Student: The residue that stands out at this site is an aspartate on a helix otherwise rich in leucine and alanine. The target is the hydrogenase maturation factor HypA from Planctomycetia, and the binder is a nanobody, numbered sequentially along its chain.

Target: MHELSIALAILDAASEEAARLDGARVLAIHLRFGPLSGVVEEALRSAFELAREGTPFGETSLVFEAVPLVAFCPSCDAERPVASIRHLRCAECGGPASHVVRGRELEVVALEVEP

Starting nanobody: QVQLQESGGGLVQPGGSLRLSCAASGRTSSTYPMSWFRQAPGKEREFVATAYKYTGKTFYADSVQGRFTVSRDNAKNTVYLQMNSLKPEDTAVYYCAIGLFAFDERFAEYWGQGTQVTVSS

Predicted starting complex, target first:
Amino acid sequence: MHELSIALAILDAASEEAARLDGARVLAIHLRFGPLSGVVEEALRSAFELAREGTPFGETSLVFEAVPLVAFCPSCDAERPVASIRHLRCAECGGPASHVVRGRELEVVALEVEP
Amino acid sequence: QVQLQESGGGLVQPGGSLRLSCAASGRTSSTYPMSWFRQAPGKEREFVATAYKYTGKTFYADSVQGRFTVSRDNAKNTVYLQMNSLKPEDTAVYYCAIGLFAFDERFAEYWGQGTQVTVSS
């Protein structure tokens, strides 16, 4: 299951960082992701709840930061939101975008730990 | 800078076994999941197996499930791929990859140079 694989990776990251902080108790994990990452938020939340059972992260929350799909529009000479991952078209002018600038992210960006 | 060094490839007959190793060295912020991929001639690179550090769980592509075993030695930062009951279809260059989400090649941070596995009569 793709979402379970992601949840297990998140636990690897959290465990590594908690160890780096002398075993700090992790309260929340902040995940940044974009539309091209393949993440389905509701499915990942469910997979994480399952994966954390019986671990020191059993009460750790998962906080999502969605990143928009942004691509370069040569006609606008600017970075523009795009409407669909199927068609990279500028939301402002409708012209084709040349390359993705933002929207592929899948990264753990922060851990909240007990003081 | 992380370097990955695969070893253990070679020529083997159908039904035989090989054990691949991949050692990670250098500065890394990551002892994250270590994964194996392979690329046969004329085909796209495909996922083979991954080993998670914290939970100890392993995942396999359907085509190798039950025949291959991935394991890791965290003290040595080394992942192993035990390949049993090898078939001609397993002929490929095998690559080690490391990264938080390296079960998906789009997110692999570091790649090895690859080791050739050839299964033929």

How do they meet?

Tutor: That aspartate is the target's Asp12. The nanobody's CDR2 lies against its helix, CDR1 sits near target Glu16, and CDR3 reaches from the helix to the target's Ser37 and Leu106. All structures and binding effects here are computed, not measured.

Student: The first round changes the nanobody's Ser29 to Lys. What happens?

Tutor: Predicted affinity is far lower. This CDR1 serine only grazes target Glu16 and Arg20, and the variant has no reliable placement. Such light contacts don't explain so large a drop.

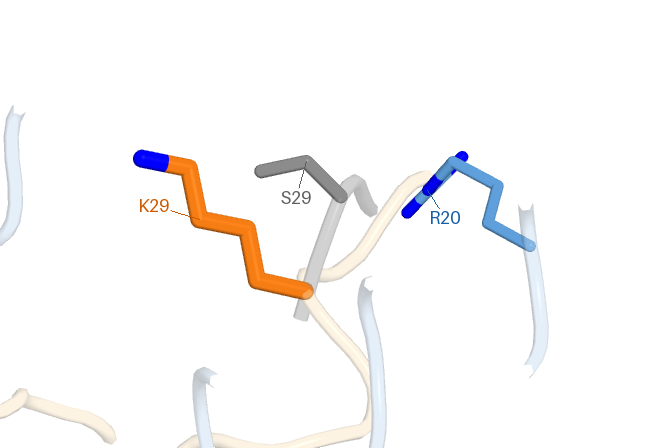
Ser29 to Lys, overlaid on the earlier pose near target Arg20, with the old side chain gray, the new one orange and target residues blue. Only one of the repeated predictions is pictured each time, with dashes for its possible hydrogen bonds; some don't hold up in repeat predictions, and the text doesn't count them.

Student: What about Thr31 to Ser?

Tutor: Computed binding goes down. Thr31, also in CDR1, just brushes target Glu16, and removing its methyl group leaves the binding mode uncertain. The cause is unclear.

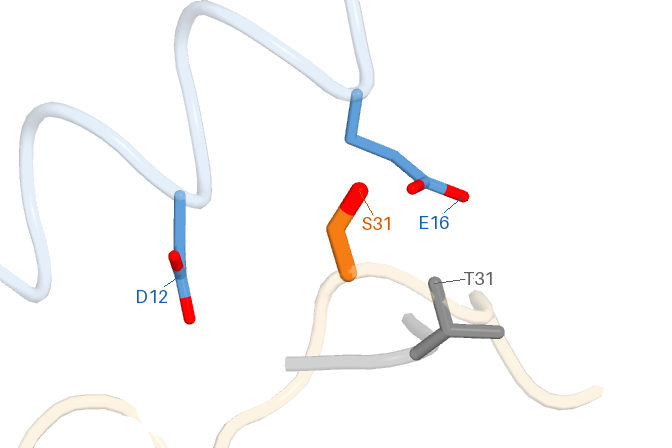
Thr31 to Ser, overlaid on the earlier pose by target Asp12 and Glu16.

Student: And Phe103 to Thr with Phe107 to Lys?

Tutor: The pair is predicted to bind far more weakly. In CDR3, Phe103 rests on target Ser5 and Ile6, and Phe107 on Ser37 and Leu106. No dependable complex emerges, perhaps because polar replacements cover that surface poorly.

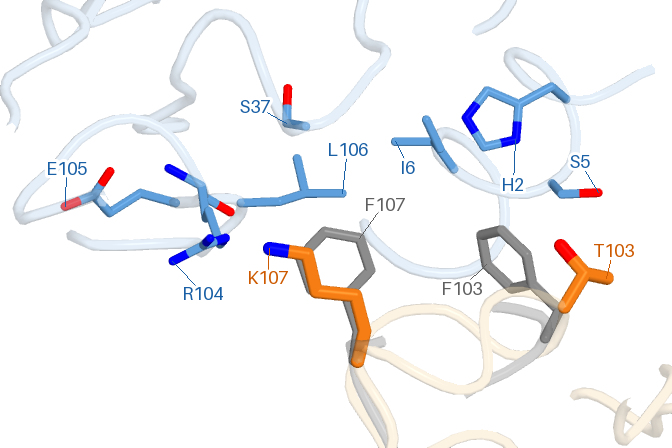
Phe103 to Thr and Phe107 to Lys, overlaid on the earlier pose near target Ser5, Ile6, Ser37 and Leu106.

Student: How does Lys53 to Arg with Leu100 to Trp fare?

Tutor: It is predicted to be very damaging. CDR2's Lys53 forms a salt bridge with target Glu16 and a backbone hydrogen bond to Asp12, while CDR3's Leu100 lies against Ala9, Ala13 and Val108. The variant has no clear placement. Both replacements are bulkier, so either could crowd the interface.

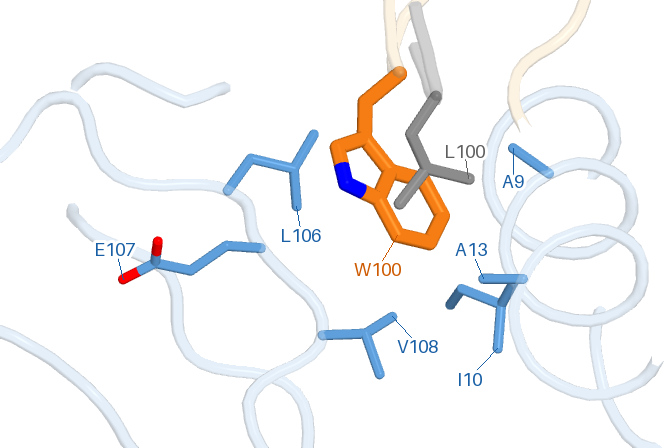
Leu100 to Trp, overlaid on the earlier pose among target Ala9, Ala13 and Val108.

Student: Next is Tyr52 to Phe with Tyr54 to Arg.

Tutor: Computed binding goes down sharply. In CDR2, Tyr52 lies along the target helix and hydrogen-bonds to Ser5's backbone. Tyr54 fills a largely nonpolar patch around target Leu11, Thr55 and Phe57. Losing a hydroxyl or putting a charge in that patch might explain why no convincing pose appears.

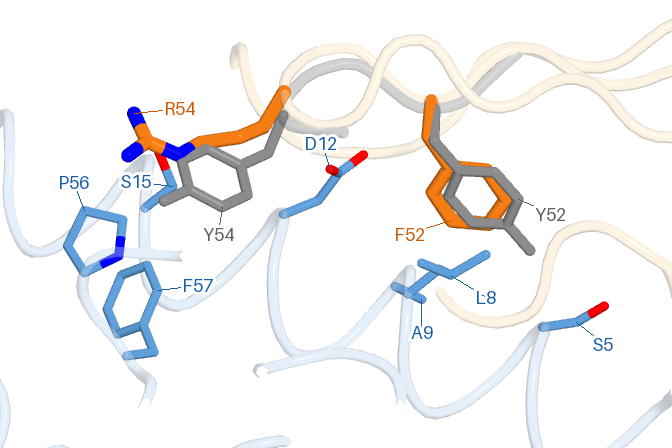
Tyr52 to Phe and Tyr54 to Arg, overlaid on the earlier pose by target Ser5, Asp12 and Phe57.

Student: What of Tyr32 to Asp with Tyr54 to Val?

Tutor: Predicted affinity is much lower, with no trustworthy pose. CDR1's Tyr32 contacts target Ala13 and Glu16, so an aspartate could be repelled. Valine may also be too short for the Leu11 patch, but the effects can't be separated.

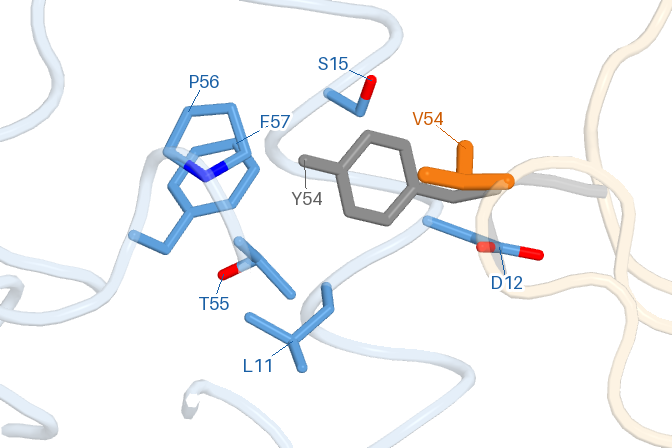
Tyr54 to Val beside target Leu11, Thr55 and Phe57.

Student: And Phe103 to Tyr with Asp104 to Asn?

Tutor: This variant is predicted to bind far worse and cannot be placed with confidence. The added hydroxyl might fit poorly near target Ser5 and Ile6. Asp104 has no lasting target contact, though it could help shape CDR3.

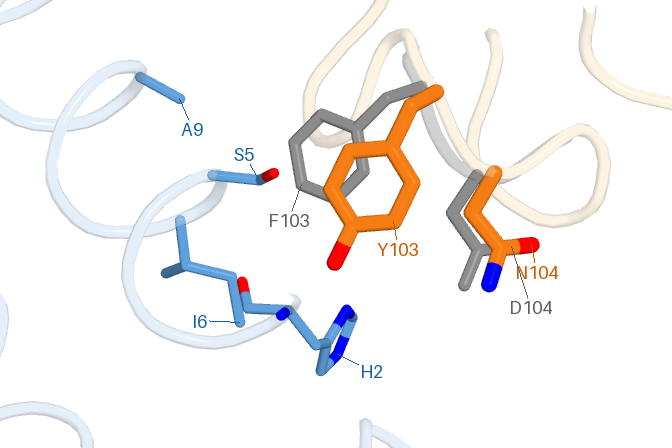
Phe103 to Tyr and Asp104 to Asn, overlaid on the earlier pose near target Ser5 and Ile6.

Student: What does Tyr54 to Gln do alone?

Tutor: It is predicted to be severely damaging, and the binding mode becomes uncertain. A polar amide is probably a poor substitute for the ring against target Leu11 and Phe57.

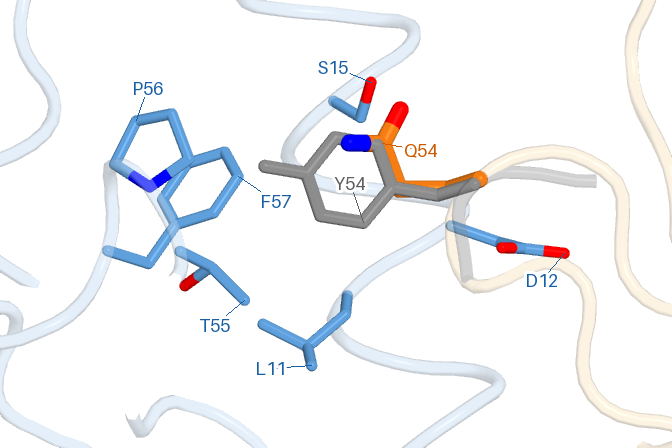
Tyr54 to Gln, overlaid on the earlier pose by target Leu11, Asp12 and Phe57.

Student: Then Tyr54 to Leu with Phe101 to Ala?

Tutor: Predicted affinity is far higher, and this becomes the working design. Leu54 still fits against target Leu11, Ser15, Thr55 and Phe57 and keeps the backbone hydrogen bond to Asp12. In CDR3, Phe101 spans target Ile6, Ala9, Ile10, Leu106 and Glu107, whereas alanine reaches only Ile6.

Elsewhere, Tyr32 gains a hydrogen bond to the backbone of target Val108, Tyr52 gains one to Ser5, and Pro33 meets Ala9. Some contacts go, including Arg106's bond to target Ser37. The nanobody seems to resettle, and neither substitution alone can take the credit.

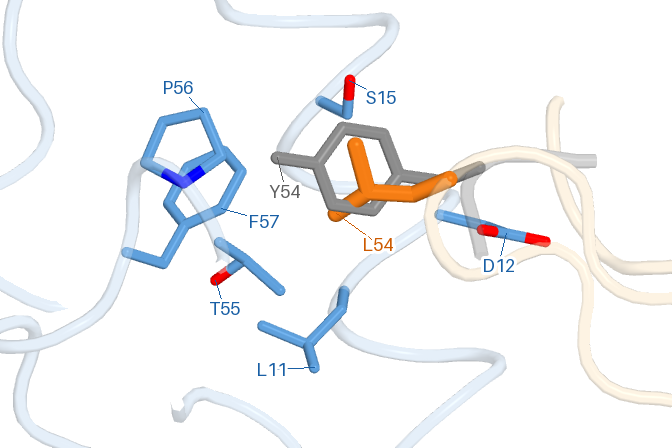
Tyr54 to Leu among target Leu11, Ser15, Thr55 and Phe57.

Student: From there, what about the nanobody's Thr55 to Ser with Phe107 to Asn?

Tutor: It is predicted to bind more weakly. Thr55's contact with target Leu8 and Phe107's with Ser37 and Leu106 become glancing, and Phe59 loses target Leu4. The smaller side chains probably bury less nonpolar surface.

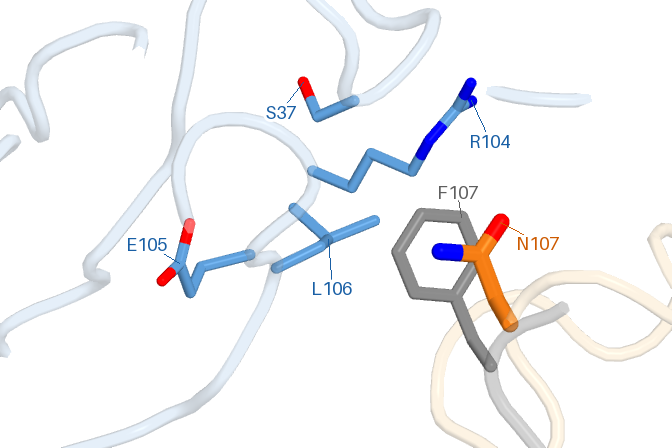
Phe107 to Asn near target Ser37, Arg104 and Leu106.

Student: And Ser29 to Lys on this working design?

Tutor: Predicted affinity is about the same, so serine stays. Ser29 now touches target Arg20 and hydrogen-bonds to it through the backbone, while lysine makes no persistent contact. Given the first round, a substitution's effect evidently depends on the surrounding design.

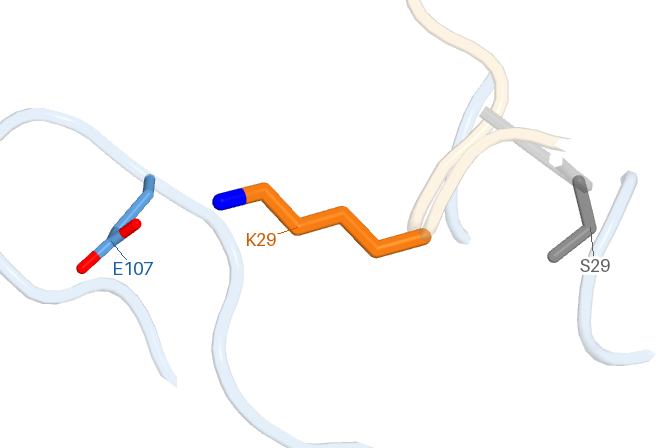
Ser29 to Lys, with the old binder overlaid on the new pose and target Glu107 drawn.

Student: How about Leu100 to Glu with Phe107 to Leu?

Tutor: Computed binding goes down steeply. Leu100 sits against target Ala9, Ile10, Leu106 and Glu107, a surface that glutamate only skims, plausibly because its charge suits neither nonpolar nor acidic neighbors. Leu107 loses target Ser37 and Leu106 and merely brushes His2. Tyr32's bond to Val108 also disappears.

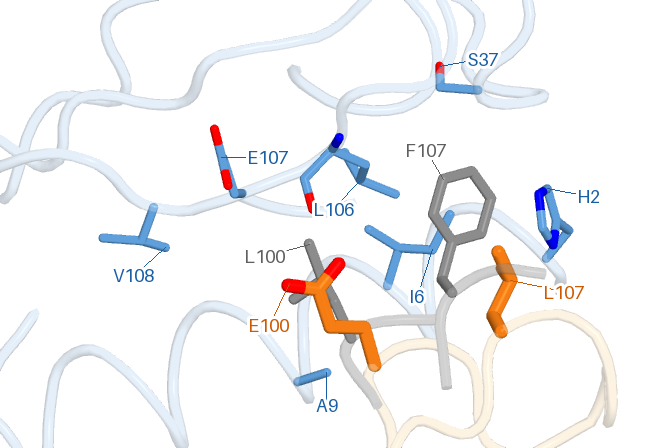
Leu100 to Glu and Phe107 to Leu near target His2, Ala9, Leu106 and Glu107.

Student: What happens with Phe107 to Tyr?

Tutor: It is predicted to bind more tightly and becomes the working design. The ring keeps target Ser37 and Leu106, adds Arg104, and hydrogen-bonds to that arginine's backbone, presumably through the new hydroxyl. Meanwhile Thr28 gains a backbone hydrogen bond to target Arg20, and Ala101 leaves Ile6.

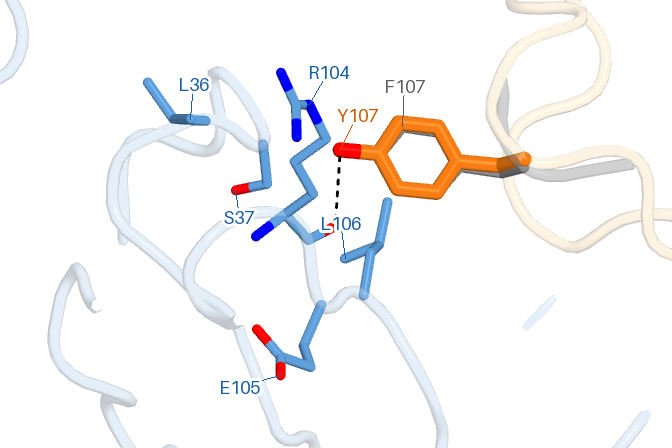
Phe107 to Tyr beside target Ser37, Arg104 and Leu106.

Student: And Lys57 to Ala?

Tutor: It is predicted to be tolerated, with essentially no change, and is not carried forward. This CDR2 lysine leans on target Leu8, which alanine hardly reaches, so that contact seems to contribute little.

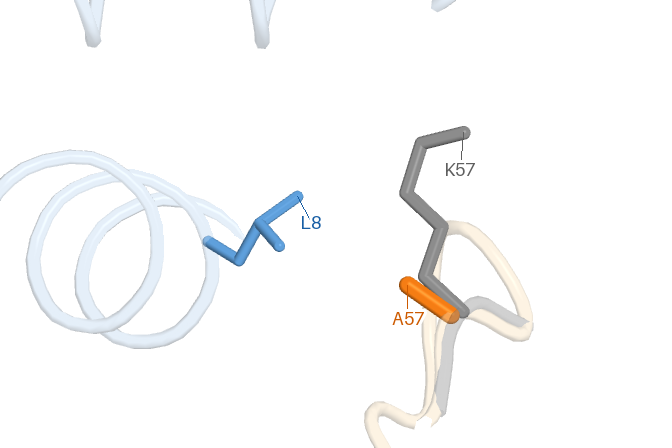
Lys57 to Ala next to target Leu8.

Student: What about Leu54 to Ile with Phe103 to Lys?

Tutor: Predicted affinity is lower. Ile54 keeps target Leu11, Ser15 and the bond to Asp12 but loses Thr55 and Phe57, perhaps because it branches closer to the backbone. Phe103 rests on target His2 and Ser5, while lysine only grazes Met1 and Ser5. Either loss could matter, and Ala101 regaining Ile6 doesn't compensate.

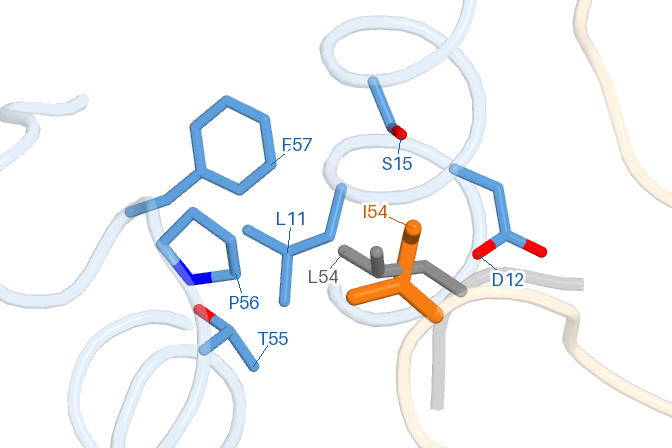
Leu54 to Ile among target Leu11, Asp12, Thr55 and Phe57.

Student: And Tyr52 to Asn?

Tutor: The variant is predicted to bind far worse, with no credible pose. Tyr52 hydrogen-bonds to target Ser5 and its backbone while covering Leu8, Ala9 and Asp12. Asparagine is probably too short to do both jobs.

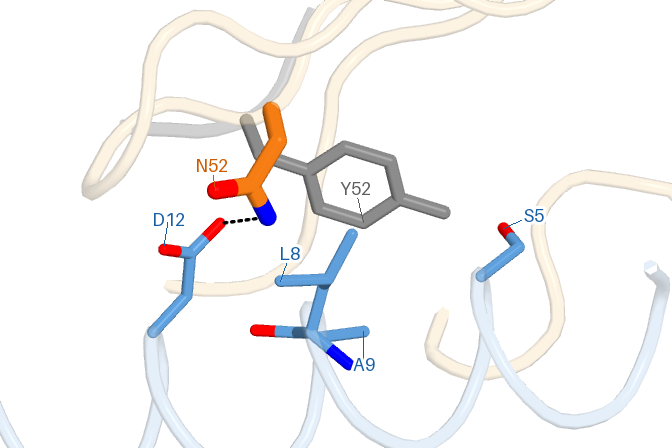
Tyr52 to Asn by target Ser5, Leu8, Ala9 and Asp12.

Student: Which design comes out best overall?

Tutor: The one carrying Tyr54 to Leu, Phe101 to Ala and Phe107 to Tyr. Its predicted affinity is far higher than the starting nanobody's, though the modelled interface is only moderately certain.

Final nanobody: QVQLQESGGGLVQPGGSLRLSCAASGRTSSTYPMSWFRQAPGKEREFVATAYKLTGKTFYADSVQGRFTVSRDNAKNTVYLQMNSLKPEDTAVYYCAIGLAAFDERYAEYWGQGTQVTVSS

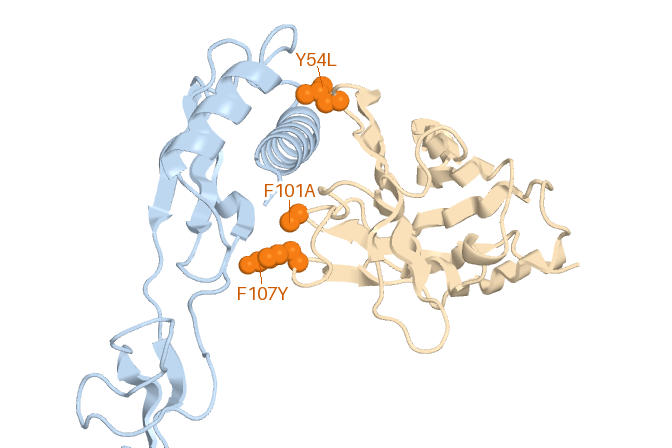
The final complex, with the target pale blue, the binder pale orange and the side chains that differ from the start as orange spheres.

Student: So what does this target want from a binder?

Tutor: The predictions favor a CDR2 fitted closely to the target helix. That means tyrosine at nanobody position 52 reaching Ser5, backbone hydrogen bonds from 53 and 54 to Asp12, and Lys53 paired with Glu16. For the target's Leu11 and Phe57 patch, they favor leucine at 54, accompanied by a small residue at 101.

In CDR3, they favor nonpolar Leu100 and Phe103, and a tyrosine at 107 that covers target Leu106 and bonds to Arg104's backbone. CDR1's Tyr32 adds a bond to target Val108, while nanobody positions 29 and 57 look more forgiving once 54 and 101 are changed.

They disfavor shortening Tyr52 and putting glutamine at 54. Less certainly, since these come from paired substitutions, they argue against charges at 32, 54, 100 or 103, and against giving up the ring at 107.